# An Antibody Fv Against an ABM Domain-Containing Protein

Our target is an ABM domain-containing protein from Sphingomonadales: MIILAGHLKTAPELVEDLAATLRGLVEPTLKEDGCLNYHFAIYDPAAGTVLVFERWRDEAALATHLAQPAVTAVLGGWAERIDVSGVRKFDASNERGFMD

Our starting Fv, numbered sequentially along each chain, is: VH: EVQLVQSGAEVKKPGASVKVSCKASGYDIAYYGTHWVRQAPGQGLEWIGGINLAFGRIIYRRKFQGRVTMTADTSTSTVYMELSSLRSEDTAVYYCARSEFGSFAYWGQGTLVTVSS VL: DVQVTQSPSSLSASVGDRVTITCRSSQSVNRGKGKNSLSWYLHKPGKAPQLLIYEIAFRASGVPDRFSGSGSGTDFTLTISSLQPEDFATYYCMQFDGSIATFGQGTKVEIK

Structure prediction before any mutation:
């Protein structure tokens, strides 16, 4: 299982526009094979940050998602306007309840 | 602080190549676009191309396609622009710039490239 | 190819004057809509260009309040409300579609 977690950063003046753009991807992405979670939330608007949390069954599912035309269009349009260094990718196993 | 420091001035003959370096400090070049812009004597600013490793993108203005190559070495935090088949009209000051928020907020000091016989 | 045209090509002004420079892009630019952005730069001989305005209307860090940007669609304006001695320079707008950047031809602001 693949987890993407962290934050995207843009100009504070653009954070609402970024969030609106990402919102447009949520419904279609949740229907993709291998998408387990796909969530974005404005975190600190003064710092221009948007929280990212995604879970994917495997690398192949994530790769298929990143190749979607709608996703490549959003990434292409924002490539020079966002800092992605705060989003980290993890391999994960042994999923269980946090109280277990 | 963000800084871009370019290699020194170069004098070249027509038909040669030049490779200009842009050493970055204060950030990781893997996560930001680096763009090259030139100004020939008496002319305006002209964008040449850009490289963005985070998105796997290297794009050149059509007029330079086939003569320009942009590369990056993340281990030395350095971006390179190589321009081949030089002509006298390629005489210019060449700048590297880091993109931020859809614009070029940080610039190198410029590198004069003179092409003369 | 995107074309970006500035007007005027040059102007003469005195300290304290209001200066207006216009930029027209052959592609539509709307902040946060689509991939296109527009920015303004100041350039003096022997120095690197300086970012003044990003995303049509927002001042870059450290840029004085006398600089303002506006516009939408294909037409954009840089205004200097009260010209200062350090403002005599060449000004450029730049359209950027997320891939290709295109500068206007420049507007030289000279002392009258």
């Amino acid at each position: 299982m693949i987890i993407l977690a962290g934050h995207l950063k843009t100009a504070p003046e653009l954070v609402e526009d970024l969030a609106a753009t990402l919102r447009g991807l949520v419904e279609p992405t949740l229907k993709e094979d291998g998408c387990l979670n796909y969530h974005f939330a404005i975190y600190d608007p003064a710092a221009g940050t948007v929280l990212v949390f995604e879970r994917w069954r495997d690398e192949a599912a994530l790769a298929t998602h990143l190749a979607q035309p709608a996703v490549t269009a959003v990434l292409g349009g924002w490539a020079e306007r966002i800092d992605v260094s705060g989003v980290r990718k993890f391999d994960a196993s042994n999923e269980r309840g946090f109280m277990d | 602080e963000v800084q871009l420091v370019q290699s020194g001035a170069e004098v070249k003959k027509p038909g040669a190549s030049v490779k200009v370096s842009c050493k970055a400090s204060g950030y990781d070049i893997a996560y930001y676009g680096t763009h090259w812009v030139r100004q020939a004597p008496g002319q305006g600013l002209e964008w040449i191309g850009g490289i963005n490793l985070a998105f796997g993108r290297i794009i050149y203005r059509r007029k330079f396609q086939g003569r320009v190559t942009m590369t990056a070495d993340t281990s030395t935090s350095t971006v390179y622009m190589e321009l081949s088949s030089l002509r006298s009209e390629d005489t210019a000051v060449y700048y590297c710039a880091r993109s931020e928020f859809g614009s070029f907020a940080y610039w190198g000091q410029g590198t004069l490239v003179t092409v003369s016989s | 190819d995107v074309q970006v045209t500035q007007s005027p090509s040059s102007l003469s002004a005195s300290v304290g004057d209001r200066v207006t420079i216009t930029c027209r892009s052959s592609q539509s630019v709307n902040r946060g809509k689509g991939k296109n952005s527009l920015s303004w730069y100041l350039h003096k001989p022997g120095k690197a260009p300086q970012l003044l305005i990003y995303e049509i209307a927002f001042r870059a860090s450290g840029v004085p309040d006398r600089f303002s940007g506006s516009g939408s669609g294909t037409d954009f304006t840089l205004t200097i409300s009260s010209l200062q001695p350090e403002d005599f320079a060449t000004y450029y707008c730049m359209q950027f579609d997320g891939s290709i950047a295109t500068f206007g031809q420049g507007t030289k602001v000279e002392i009258k």

Every structure and binding effect here comes from a computer model, and none has been measured.

## The heavy-chain loops and the segment around target Glu80

We begin with H:N52L/H:F101L, where H: and L: mark the binder's heavy and light chains and target residues go unprefixed. With this pair, the binder ends up with worse predicted binding. H:Leu101 keeps the phenylalanine's contacts with Thr10, Ala11 and the Glu80 backbone. H:Leu52 rests against Ala79 but gives up the asparagine's hydrogen bond to Glu80. Either change could be responsible. The starting design remains the parent, the design we build on.

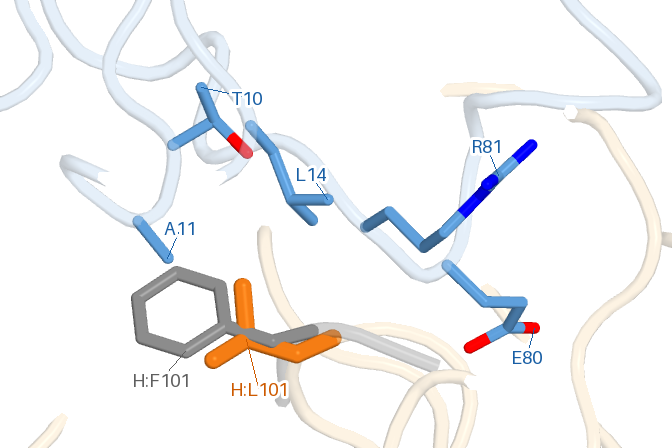
H:F101L near target Thr10, Ala11 and Glu80, with the old side chain gray, the new one orange and target residues blue. These views use one predicted model apiece and draw its polar contacts as dashes; the text counts only contacts that most of the models share.

Now take H:F55D/L:G32D against the parent: the predicted advantage goes heavily to the parent. H:Phe55, in CDR-H2, covers a hydrophobic patch of Leu75, Ala79, Ile82 and Val84, while L:Gly32 only grazes Asp17 and Arg81. The model cannot place the variant reliably, but we can suspect that a carboxylate suits that greasy patch poorly.

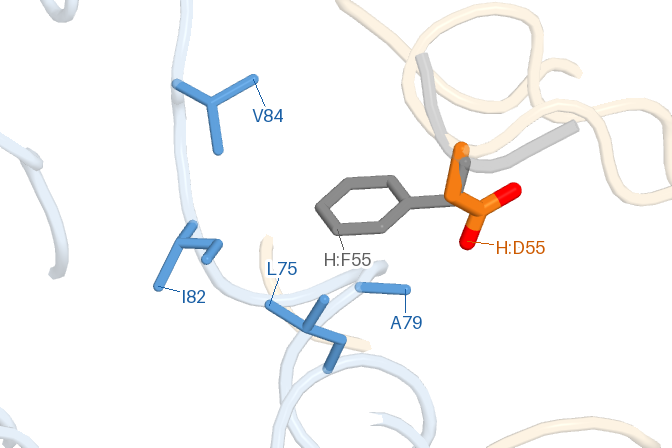
H:F55D laid onto the parent's pose, beside target Leu75, Ala79, Ile82 and Val84.

Next comes H:F101W/L:G98Y, and its computed effect on binding is favorable. In CDR-H3, the tryptophan keeps the old contacts and spreads its larger ring to Lys9, Arg81 and Ile82. In CDR-L3, the tyrosine lies against Gly76 and Gly77, where glycine offered little. Hydrogen bonds also appear from H:Asn52 to Ala79, L:Gly34 to Trp78 and L:Ser99 to Glu80. This step alone cannot divide the credit, and we carry both changes forward.

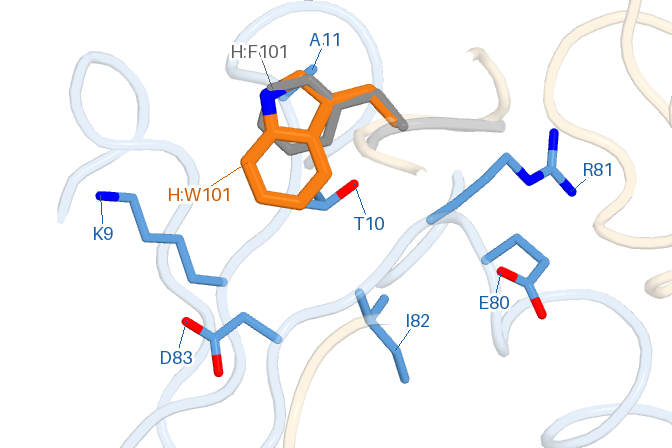
H:F101W among target Lys9, Thr10, Ala11, Arg81 and Ile82.

Carrying H:N52D/L:Y54Q, the binder is expected to attach far less firmly. In the parent, H:Asn52 hydrogen-bonds to Glu80 and the Ala79 backbone, and L:Tyr54 to Glu13. We have no trustworthy structure for the variant. Aspartate would put a negative charge beside Glu80, so repulsion is plausible, though losing the tyrosine may matter too.

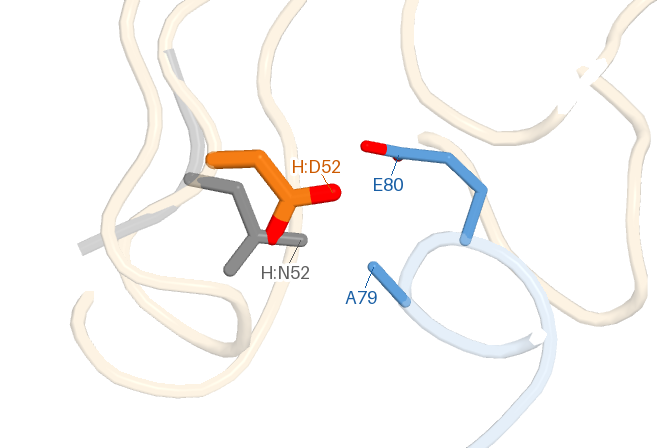
H:N52D superimposed on the parent's pose, with target Ala79 and Glu80.

## CDR-L1 and CDR-H1

By the model's reckoning, L:K35L/L:S37T binds about as well as the parent. In CDR-L1, L:Lys35 brushes Gly77 and Arg81, and L:Ser37 brushes Arg81. Neither replacement holds a lasting contact. Elsewhere, the salt bridge from L:Glu55 to Arg81 is among the losses, while H:Trp101 and L:Tyr98 gain packing. These shifts may cancel, and we keep the parent.

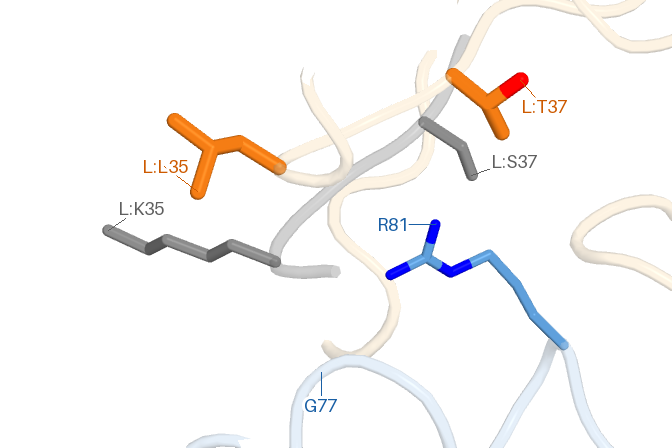
L:K35L/L:S37T beside target Gly77 and Arg81.

As for H:Y32R, the binder ends up binding better in the model. The CDR-H1 tyrosine packs against Asp83 and hydrogen-bonds to it. Arginine preserves the packing and forms a salt bridge. Because this change comes alone, it earns the credit, and the likely reason is that a positive charge now answers the target's negative one. H:Arg32 joins the parent.

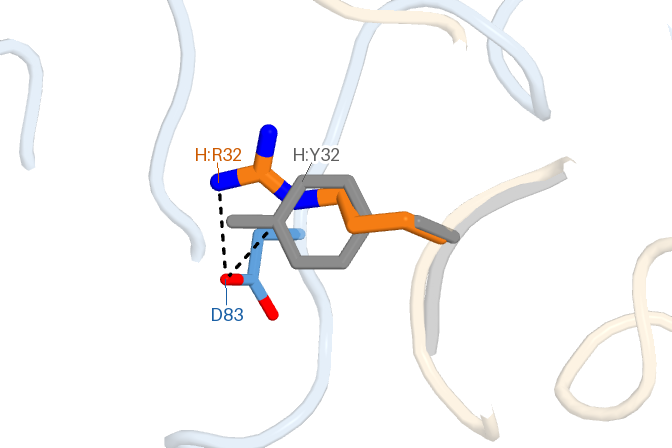
H:Y32R facing target Asp83.

## Aromatic side chains across both chains

Put H:N52F/L:Y54W/L:F96M up against the parent, and the predicted advantage goes to the variant. H:Phe52 exchanges hydrogen bonds for packing on Ala79 and Glu80. L:Trp54, a framework residue, trades a hydrogen bond to Glu13 for contact across Ala11, Glu13 and Leu14. L:Met96 sits against Glu80 as phenylalanine does, and H:Arg57 now engages Gly76.

So the hydrogen bonds of H:Asn52 are dispensable, at least in this company. Broader packing may explain the gain, and all three changes go forward.

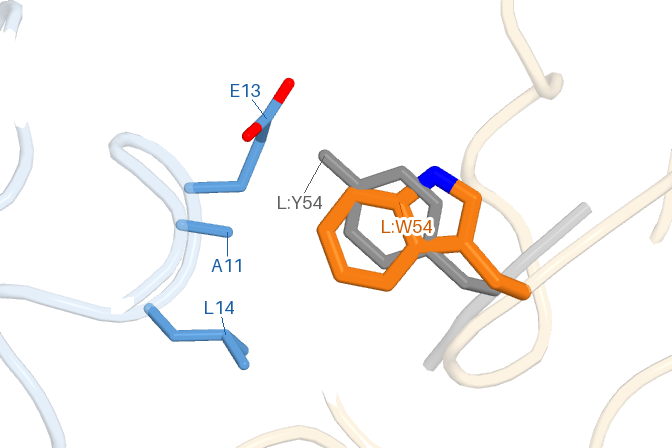
L:Y54W alongside target Ala11, Glu13 and Leu14.

Our next step is H:Y31M/L:G32E/L:S99R, and its modelled effect is strongly unfavorable. H:Tyr31 lies across Val84 and Ser85, whereas methionine holds only Ser85, and H:Phe55 also slips off Val84. L:Arg99 loses the serine's hydrogen bond and packing with Glu80. L:Glu32 merely skims Thr21. Two separate areas lose contacts, so we cannot blame a single change.

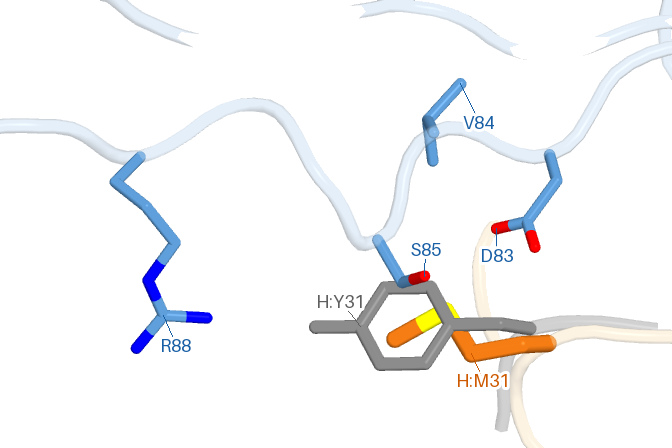
H:Y31M near target Asp83, Val84, Ser85 and Arg88.

With H:Y31L/H:W101F/L:W54Y, the binder is predicted to attach much less firmly. H:Phe101 gives up Lys9, Arg81 and Ile82, and L:Tyr54 returns to its hydrogen bond with Glu13. Notice that H:Leu31 behaves like the methionine: it keeps Ser85 and loses Val84. H:Phe55 again loosens, this time from Ile82 and Val84. Perhaps H:Tyr31 helps seat that ring.

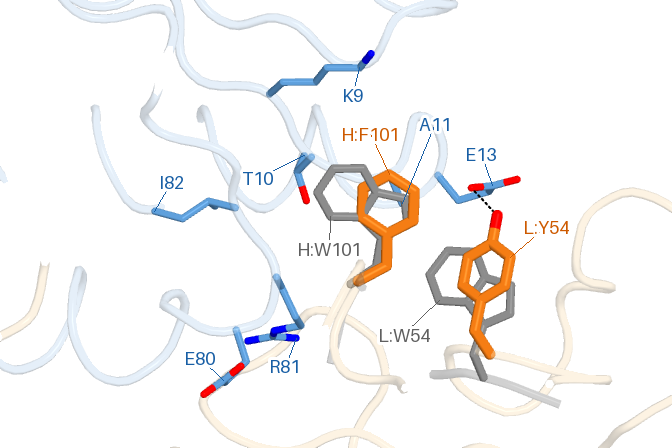
H:W101F/L:W54Y with target Lys9, Thr10, Ala11, Glu13, Arg81 and Ile82.

The model reckons H:W101F/L:Y98G a weaker binder than the parent. This step reverses a pair we adopted earlier. Phenylalanine keeps Thr10, Ala11 and the backbone bond to Glu80 but lacks the tryptophan's reach, and glycine surrenders the packing on Gly76. At least one of these two large side chains evidently still contributes.

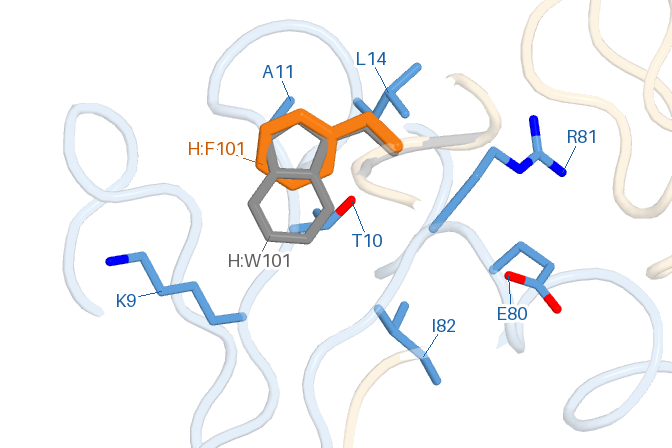
H:W101F amid target Lys9, Thr10, Ala11, Glu80, Arg81 and Ile82.

As for L:W54Y/L:Y98G, predicted binding ends up about where it was. L:Tyr54 touches Ala11 and hydrogen-bonds to Glu13, apparently a fair exchange for the tryptophan's wider packing, while L:Gly98 hardly reaches Gly76. The parent stays, but we learn something: the gain from H:N52F/L:Y54W/L:F96M probably owes more to H:Phe52, L:Met96 or both than to L:Trp54.

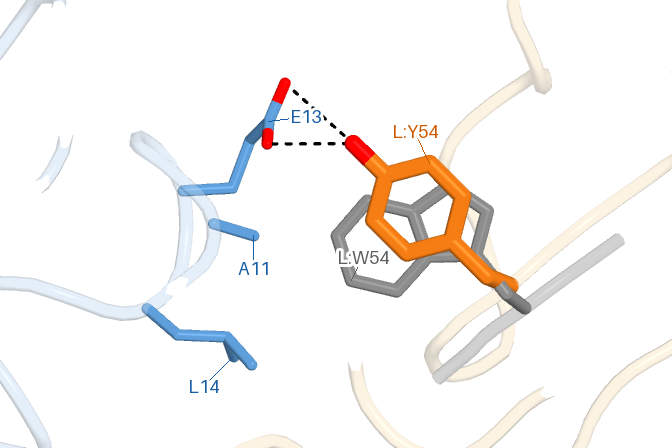
L:W54Y next to target Ala11, Glu13 and Leu14.

## From the CDR-L1 edge to target Glu80

Between L:G32Y/L:K35T and the parent, the prediction is essentially a tie. Tyrosine packs against Asp17, which glycine only grazes, while threonine lets the lysine's contact with Gly77 fade. The two effects may offset each other, or these positions may simply contribute little. We adopt neither change.

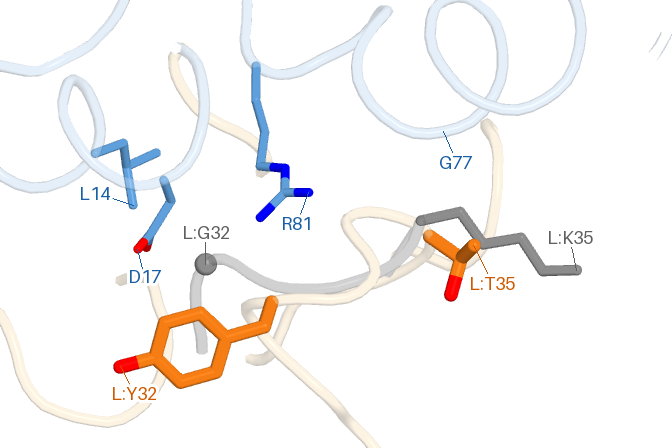
L:G32Y/L:K35T with target Leu14, Asp17, Gly77 and Arg81.

For H:F55R/L:G32H/L:E55D, the computed effect is unfavorable. L:His32 adds a hydrogen bond to Asp17, and L:Asp55 keeps the salt bridge to Arg81 but no longer reaches Leu14. H:Arg55 retains only Ala79 from the phenylalanine's hydrophobic patch, and H:Arg57 lets go of Gly76. A reasonable reading is that new polar contacts along CDR-L1 do not repay the lost packing.

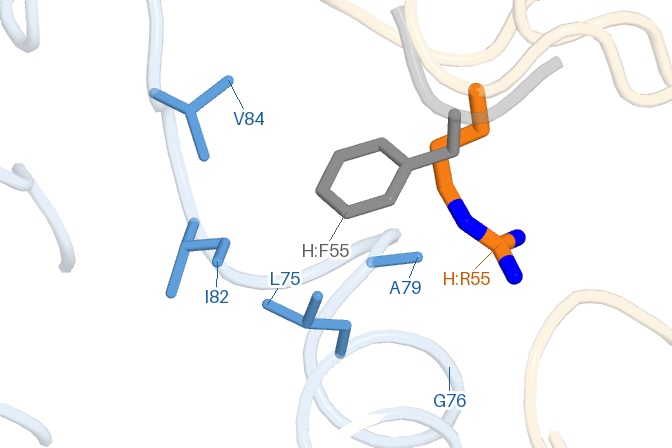
H:F55R over target Leu75, Gly76, Ala79, Ile82 and Val84.

Carrying H:R32G/H:G33N/L:S99G, the binder is expected to hold the target far less firmly. H:Asn33 looks attractive, making hydrogen bonds to Glu80 and the Ala79 backbone where glycine makes almost no contact. But the new glycines remove the salt bridge to Asp83 and the serine's bond to Glu80. H:Phe52, H:Phe55 and H:Arg57 each lose a contact too, so the asparagine may also be crowding CDR-H2.

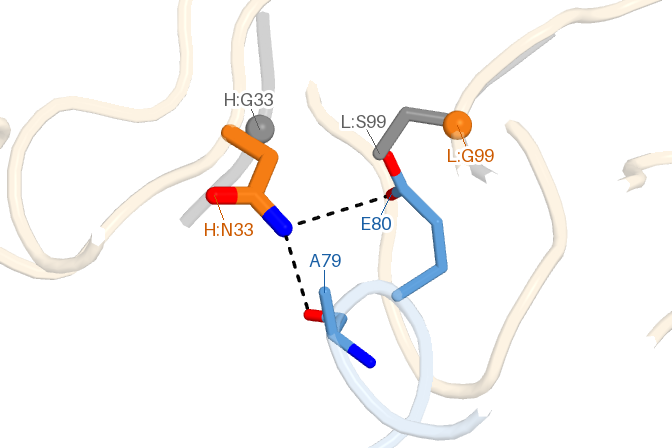
H:G33N/L:S99G around target Ala79 and Glu80.

## The light chain along the target's helices

By the model's reckoning, L:W54N is a weaker binder than the parent. Tryptophan spans Ala11, Glu13 and Leu14, whereas asparagine finds no stable partner, and L:Met96 also loses Glu80. Since tyrosine is tolerated here, the position seems to need a large ring that can reach the target.

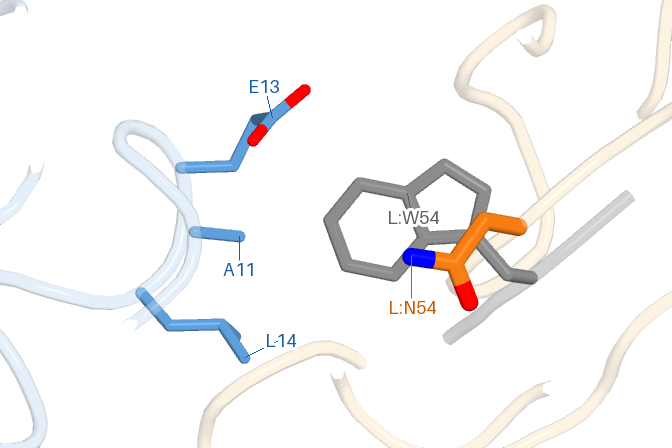
L:W54N opposite target Ala11, Glu13 and Leu14.

As for L:Y98G alone, the binder ends up binding about as well in the model. The packing on Gly76 dwindles to a light touch at little apparent cost, and the parent stays. Now recall that H:W101F/L:Y98G fares worse on this same parent. The difference between those variants is H:W101F, which points to H:Trp101 as the valuable member of the pair.

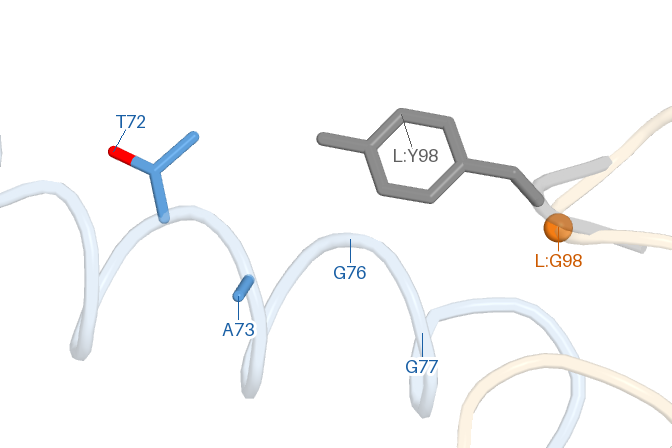
L:Y98G near target Thr72, Ala73, Gly76 and Gly77.

Set H:F52G/L:G32L/L:F58S against the parent, and the predicted advantage lies with the parent. H:Gly52 abandons the packing on Ala79 and Glu80, and H:Arg57 leaves Gly76. L:Ser58 scarcely reaches Glu13, where phenylalanine packs, and L:Leu32 stays as peripheral as the glycine. New contacts from L:Arg31 and H:Ser99 apparently fail to compensate. Losing one or both rings is the likely cause.

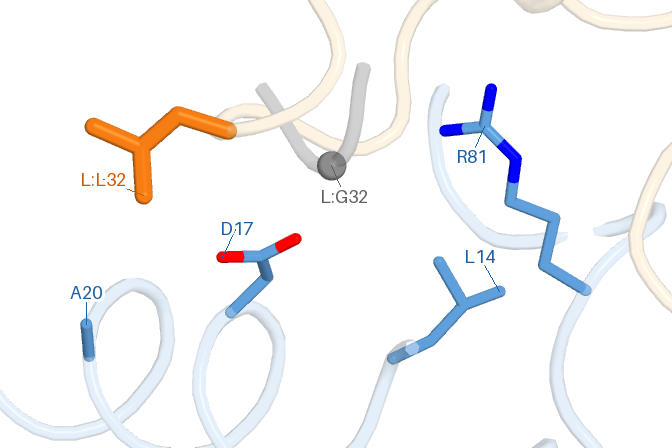
L:G32L beside target Leu14, Asp17, Ala20 and Arg81.

## The interface as a whole

Our best design carries H:Y32R/H:N52F/H:F101W/L:Y54W/L:F96M/L:G98Y and is predicted to bind far better than the starting Fv. Here is its sequence: VH: EVQLVQSGAEVKKPGASVKVSCKASGYDIAYRGTHWVRQAPGQGLEWIGGIFLAFGRIIYRRKFQGRVTMTADTSTSTVYMELSSLRSEDTAVYYCARSEWGSFAYWGQGTLVTVSS VL: DVQVTQSPSSLSASVGDRVTITCRSSQSVNRGKGKNSLSWYLHKPGKAPQLLIWEIAFRASGVPDRFSGSGSGTDFTLTISSLQPEDFATYYCMQMDYSIATFGQGTKVEIK

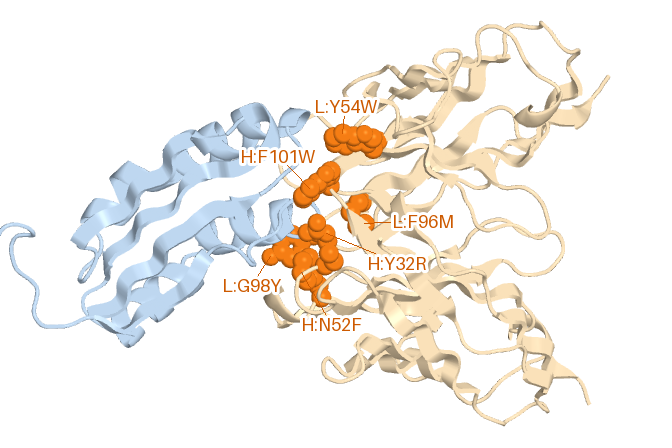
The final complex, with the target pale blue, the binder pale orange and side chains that differ from the start as orange spheres.

So what does this target want? The predictions most clearly favor arginine at H:32, paired with Asp83, and tryptophan at H:101, spanning Lys9 to Ala11 as well as Arg81 and Ile82. They also favor an aromatic ring at L:54, near Ala11 and Glu13, where tyrosine seems to serve about as well as tryptophan.

With less certainty, because the changes come in groups, they favor phenylalanine at H:55 on the hydrophobic patch, tyrosine at H:31 over Val84 and Ser85, and phenylalanine at H:52 against Ala79 and Glu80, accompanied by L:Met96. The best model also surrounds Glu80 with hydrogen bonds from H:His35, H:Ser99, L:Ser99 and the CDR-H3 backbone. There is more freedom at L:35, L:37 and L:98.

The predictions argue against a charge of either sign at H:55, an acid at H:52, and stripping the rings from H:31 or L:54. What they favor overall is aromatic packing around a well-partnered Glu80, with a positive charge facing Asp83.